Interviewer: The target is an anti-sigma factor antagonist from Rhodocyclales. The site spans parts of its helices and strands and the loops around them, and the binder is a nanobody.

Target sequence: MSLDIARDDGQIRVRFSDELNIYTAAAVKDALLALPADGTPCRLDLGDVIEIDCAGLQVVLAALRSLPASTLEACSTPVRDCFALCGLDALLPAAPTSSGAQ

Starting nanobody: QVQLVESGGGLVQPGRSLRLSCAASGYTGNIQYMAWYRQAPGKQRELVASINILRAAYYADSVKGRFTISRDNGKNTVYLQMNSLKPEDTAVYYCNVNGDDYWGQGTQVTVSS

Predicted starting complex, target first:
């Protein structure tokens, strides 16, 4: 499991890769607890996650509960399937109908 | 196209209340993150409150206990209930979605005798 944290334009992006499961969940949780809970926007990118289980899902939900400015960004197929299996597909990111102006 | 429409501002006396609304359009499904910022003349825009899709909420210390953020996921709308308003709360209030660098016109809140 790789966890890549980058800070850019006053935002935090956390990229999860490889396995997010019972064997990696504690290390991922510890890294997320170090993030500020101060309203800084935080994008959780799960696009490179190849495997996820119930423990991994619980870590993602705990992050969303403890980081008020957190959002789910890209989600890989295993992640989407896991959310759907658990009835949580409404939490998956919505896409805008067009690009916003910056 | 994405649009943010803030409303509910006005001129009120200190100690009174206002409820702000912001409707977000151009999105499908629920928005992951919604927030209120404010900007007083000559000052930087500052975060007032935020709320994510699980309704975890953050408040700036200057408004904690007086303001309440809430959201209606079915309407992609965020609200700010502002109680016990002070002259220091005078500003243009803006909503923000998903942390994007996109801002509407805002709604003016003026707290004065």
């Amino acid at each position: 499991m790789s966890l890549d944290i980058a800070r850019d334009d006053g935002q935090i992006r956390v990229r999860f890769s490889d396995e997010l499961n019972i064997y990696t969940a504690a290390a991922v949780k510890d890294a997320l607890l170090a993030l500020p809970a101060d309203g800084t926007p935080c994008r959780l990118d799960l696009g490179d996650v190849i495997e996820i289980d119930c423990a991994g899902l619980q870590v993602v939900l705990a992050a969303l509960r403890s980081l008020p400015a957190s959002t789910l960004e890209a989600c890989s197929t295993p992640v989407r399937d896991c959310f759907a299996l658990c009835g949580l597909d409404a939490l998956l990111p919505a896409a805008p109908t067009s690009s916003g102006a910056q | 196209q994405v649009q943010l429409v803030e409303s509910g501002g006005g001129l009120v006396q200190p100690g009174r209340s206002l409820r702000l609304s912001c409707a977000a359009s151009g999105y499908t499904g629920n928005i992951q993150y919604m927030a209120w910022y404010r900007q007083a003349p000559g000052k930087q825009r500052e975060l007032v409150a935020s709320i994510n899709i699980l309704r975890a909420a953050y408040y700036a210390d200057s408004v904690k206990g007086r303001f309440t953020i809430s959201r209606d996921n079915g309407k992609n709308t965020v609200y700010l209930q502002m109680n016990s308003l002070k002259p220091e709360d005078t500003a243009v209030y803006y909503c923000n979605v998903n942390g994007d660098d996109y801002w509407g016109q805002g709604t003016q809140v003026t707290v004065s005798s």

How do they meet?

Designer: All structures and binding outcomes here are predictions, untested by experiment. Numbering is sequential along each chain, with no antibody scheme. The nanobody's CDR1 loop lies along target Ala69, Thr71 and the stretch from Leu91 to Thr97. CDR2 gathers around target Pro68, Leu64 and Leu91, and CDR3 reaches target Gln11 and Arg43. Each mutant is compared with the template, the best design so far.

Interviewer: Does Q32Y, in CDR1, weaken or strengthen the association?

Designer: Neither, in the prediction. Binder Gln32 rests against target Thr71 and Pro93 and hydrogen-bonds to the backbone of Leu72 and Leu91. Tyrosine lies against Thr71 and Leu72 and keeps only the Leu91 bond. Contacts elsewhere come and go, perhaps balancing out. The template stays.

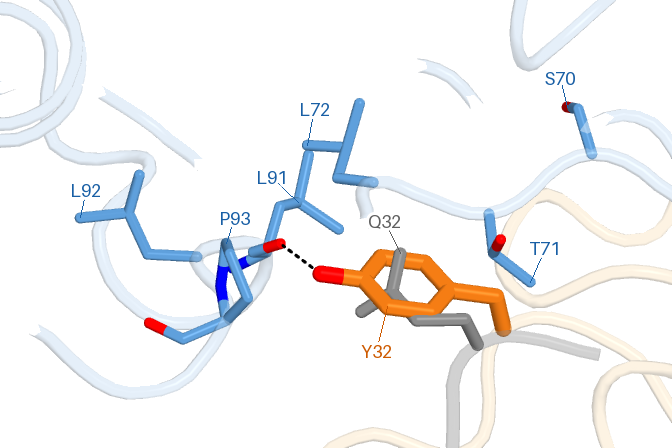
Q32Y, with the old side chain gray, the new one orange, and target residues including Thr71, Leu72, Leu91 and Pro93 blue. In every panel, a dashed line is a polar contact in that particular model; only those that persist from model to model count as bonds in the text.

Interviewer: Is the CDR1 mutant G29M a stronger binder than the template?

Designer: No, it is predicted to be equivalent. Glycine only grazes target Ala94, and methionine only grazes Leu92 and Pro93. Binder Asn52 gains a hydrogen bond to target Ser70, without evident benefit.

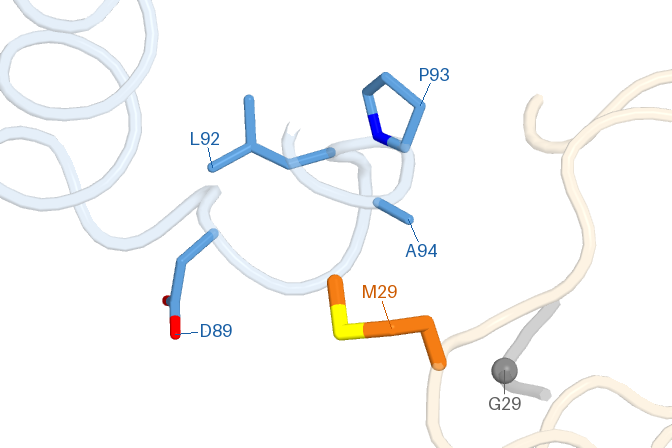
G29M beside target Leu92, Pro93 and Ala94.

Interviewer: How do you rate G26S, also in CDR1: helpful, harmful or neutral?

Designer: Neutral, as modelled. Glycine's backbone hydrogen bonds to target Thr97 disappear, and serine finds no lasting partner, while binder Asn30 gains contact with target Ala90.

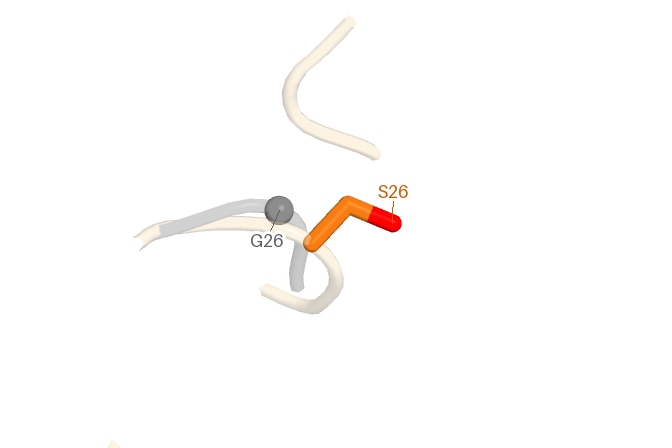
G26S, with the old binder laid onto the new pose and no target residue near enough to draw.

Interviewer: What does Q32P do to binding?

Designer: It is predicted to impair it. The mutant cannot be placed reliably on the target, so its contacts are unknown. Proline cannot supply glutamine's hydrogen bonds to the target backbone, and its rigid ring may also distort CDR1.

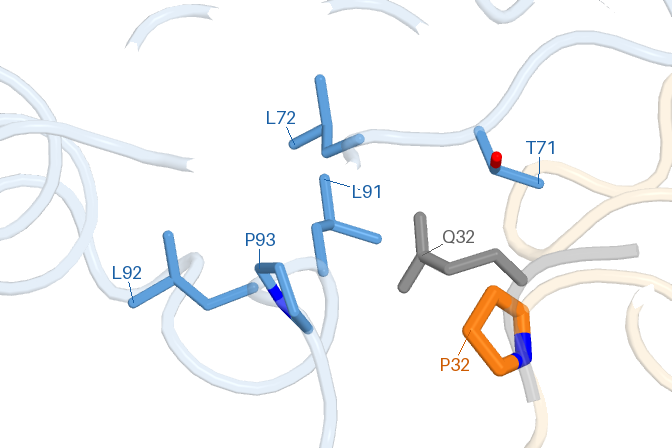
Q32P beside target Thr71, Leu72, Leu91 and Pro93.

Interviewer: Does A56F, in CDR2, make the association less stable?

Designer: Yes, the computed association is less stable. Alanine sits against target Arg65 and Pro68. A phenyl ring may be too bulky there, though the mutant gives no dependable structure to confirm that.

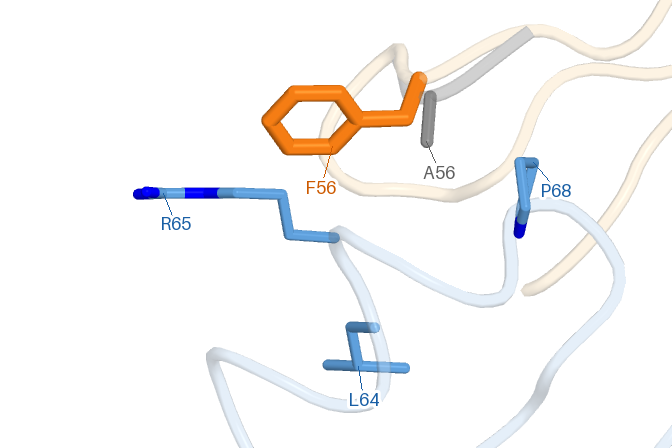
A56F beside target Leu64, Arg65 and Pro68.

Interviewer: Does G26L weaken or strengthen the association?

Designer: It is expected to do neither. Like serine, leucine loses glycine's bonds to target Thr97 and makes no persistent contact. Together, the two mutants suggest those bonds contribute little.

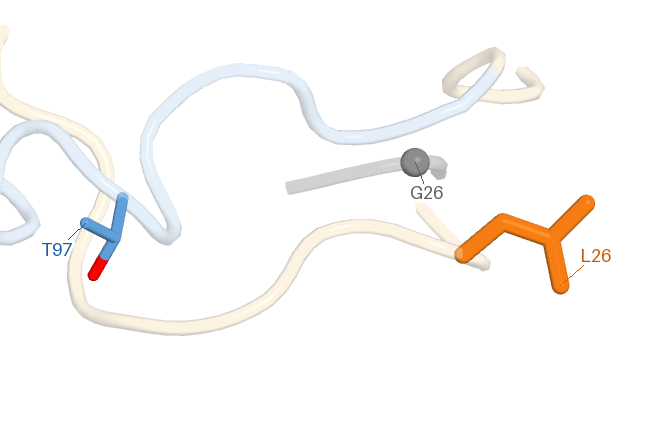
G26L near target Thr97.

Interviewer: Does Y102W, in CDR3, give a stronger binder?

Designer: No, predicted binding is about equal. Neither ring stays in touch with the target, so the larger one apparently has nothing to add.

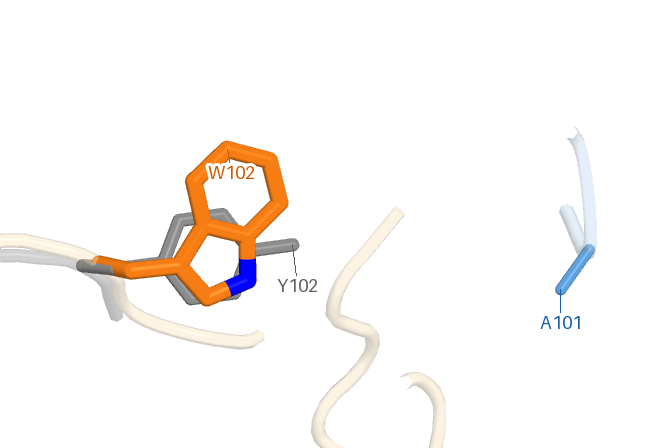
Y102W near target Ala101.

Interviewer: Does Y58D, in CDR2, help, hurt or make no difference?

Designer: It hurts predicted binding badly. Tyrosine lies across target Asp38, Gly39 and Pro68, spanning two loops. The mutant's placement is uncertain, but aspartate removes that broad surface and probably brings a negative charge close to Asp38.

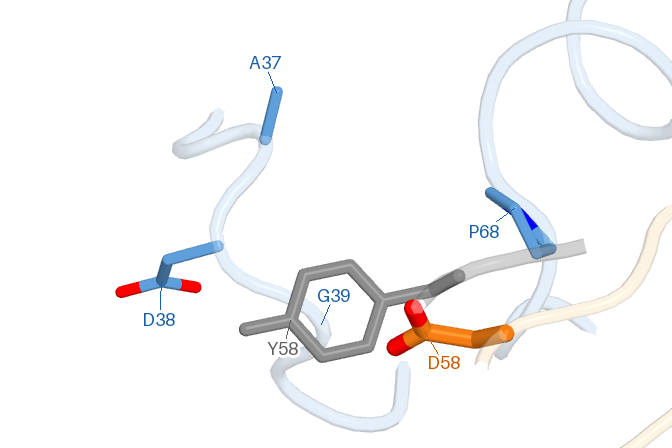
Y58D beside target Ala37, Asp38, Gly39 and Pro68.

Interviewer: What does the neighbouring mutation A57S do?

Designer: It leaves modelled binding unchanged. Both small side chains merely brush target Pro68, and the added hydroxyl gains no bond to the target.

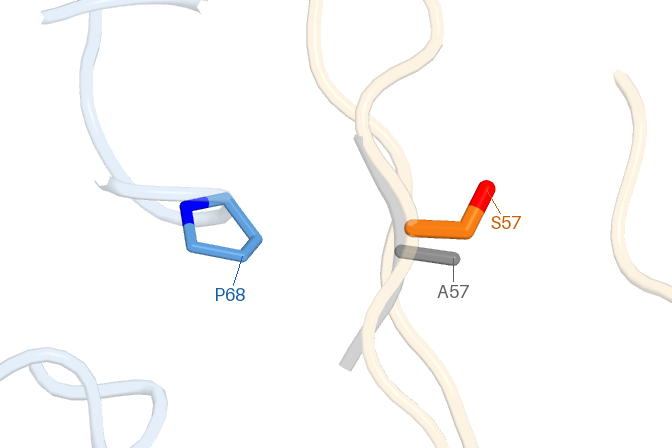
A57S near target Pro68.

Interviewer: Does S50V, in CDR2, destabilize the complex?

Designer: No, the complex is predicted to become more stable. Serine hardly reaches target Pro68 and Ala69, whereas valine settles against both. Its branched hydrocarbon suits these nonpolar residues, which seems to outweigh losing the hydrogen bond from binder Asn52 to the backbone of target Leu67. S50V joins the template.

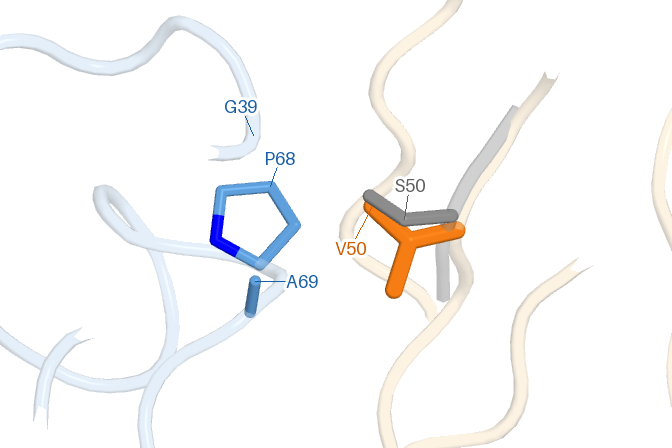
S50V beside target Gly39, Pro68 and Ala69.

Interviewer: Does Y33F, in CDR1, weaken or strengthen that template's association?

Designer: It strengthens it, according to the prediction. Tyrosine contacts target Ala69 and Thr71, and phenylalanine keeps both and adds Ser70. Dropping the hydroxyl may let the ring sit more snugly, or spare the cost of burying a polar group. Y33F is carried forward too.

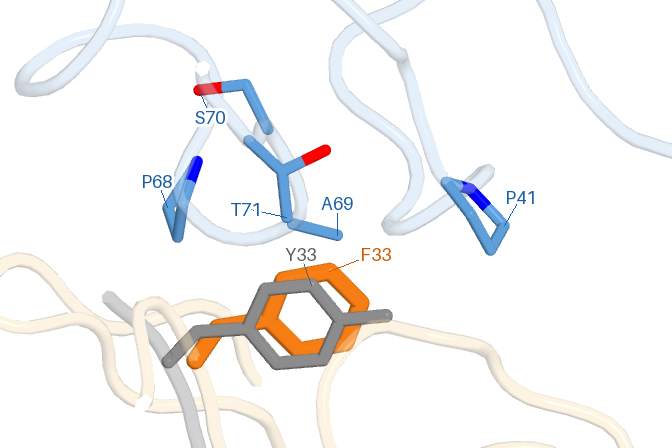
Y33F beside target Pro41, Ala69, Ser70 and Thr71.

Interviewer: With Val50 and Phe33 in the binder, is the Q32Y mutant stronger than the template?

Designer: Yes, it is predicted to be far stronger. Here glutamine touches target Thr71 and Leu72 and bonds to the backbone of Leu72 and Leu91. Tyrosine gives up the Leu72 bond but keeps the rest and also presses against Leu91. Binder Asn52 gains a bond to the backbone of target Pro68.

The same mutation is neutral in the starting design, so S50V, Y33F or both may help seat the ring. Their roles cannot be separated. Q32Y enters the template.

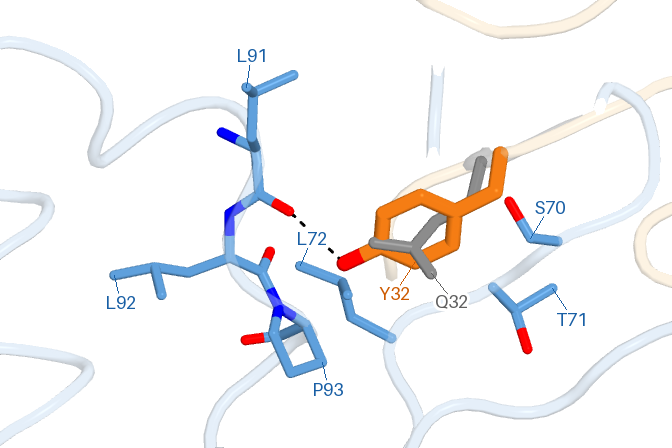
Q32Y beside target Thr71, Leu72 and Leu91.

Interviewer: How do you rate D100Y, in CDR3?

Designer: Neutral for computed binding. Aspartate forms a salt bridge with target Arg43, and tyrosine leans against that arginine instead. Aromatic rings pair well with arginine, so one interaction plausibly replaces the other. The template keeps Asp100.

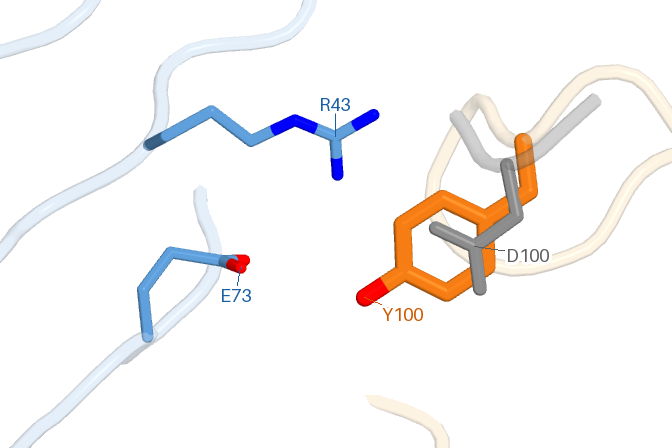
D100Y beside target Arg43 and Glu73.

Interviewer: What does Y32H do to binding?

Designer: It impairs binding in the model. Histidine keeps tyrosine's contacts with target Thr71 and Leu72 and bonds to the backbone of both Leu72 and Leu91, but loses the packing against Leu91. Glutamine shows the same pattern in this background, which suggests that covering the leucine matters more than an extra hydrogen bond.

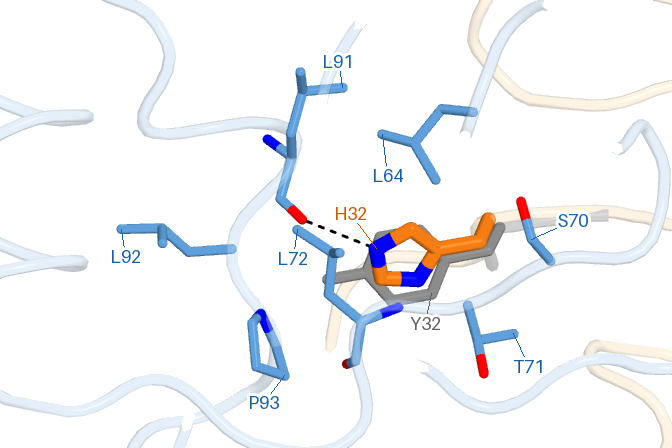
Y32H among target Leu64, Thr71, Leu72 and Leu91.

Interviewer: Does N52W, in CDR2, make the association less stable?

Designer: Yes, it is predicted to be much less stable. Asparagine nestles against target Pro68 and hydrogen-bonds to the backbone of Leu64 and Pro68. No trustworthy arrangement emerges for the mutant, but tryptophan is probably too large and cannot reproduce the small amide's bonds.

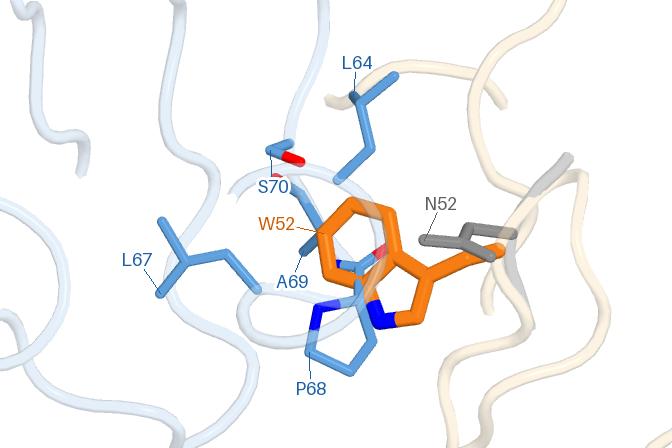
The N52W mutant laid onto the earlier design's pose, beside target Leu64, Leu67 and Pro68.

Interviewer: Does F33S weaken or strengthen the association?

Designer: It greatly weakens the predicted association. In this template, phenylalanine covers target Pro41, Ala69 and Thr71, while serine reaches only Ala69. Binder Asn52 also loses its bond to target Pro68, so the ring may both fill space and help position CDR2.

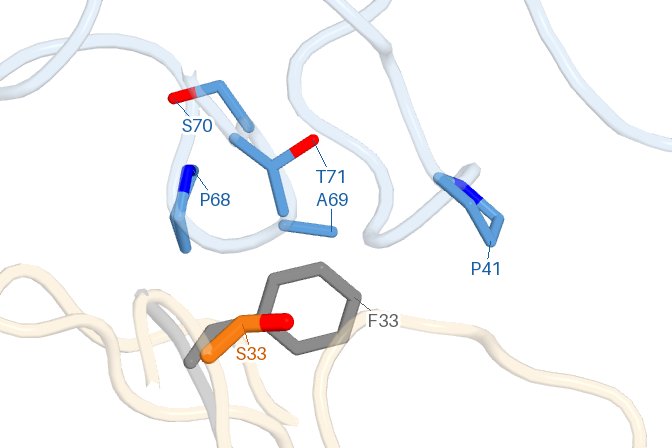
F33S beside target Pro41, Ala69 and Thr71.

Interviewer: Which design is best overall?

Designer: The one carrying S50V, Y33F and Q32Y. It is predicted to bind far better than the starting nanobody, and its interface is modelled with confidence.

Final sequence: QVQLVESGGGLVQPGRSLRLSCAASGYTGNIYFMAWYRQAPGKQRELVAVINILRAAYYADSVKGRFTISRDNGKNTVYLQMNSLKPEDTAVYYCNVNGDDYWGQGTQVTVSS

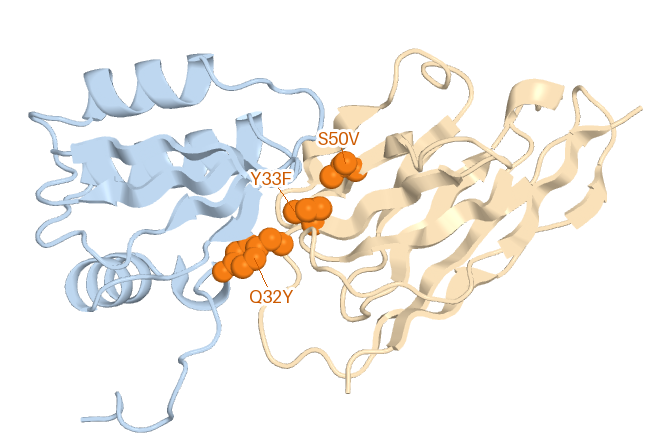
The whole final complex, with the target pale blue, the binder pale orange, and the side chains from Q32Y, Y33F and S50V as orange spheres.

Interviewer: What does this target want from a binder?

Designer: The predictions favor close, largely nonpolar packing from CDR1 and CDR2, supported by hydrogen bonds to the target's backbone. That means a compact hydrophobic valine at binder position 50 against target Pro68 and Ala69, and a phenyl ring at binder position 33 over target Pro41, Ala69 and Thr71. With those present, they favor tyrosine at binder position 32, reaching target Leu91.

They also favor keeping the binder's Asn52 for its bonds to the target backbone, Ala56 small, and Tyr58 across the target's loops, though each of these rests on a single replacement. Target Arg43 accepts either aspartate or tyrosine at binder position 100, and the mutations at binder positions 26, 29, 57 and 102 make little difference. In the binder, the predictions argue against bulky rings at 52 or 56, an acid at 58, a small polar residue at 33, and proline or histidine at 32.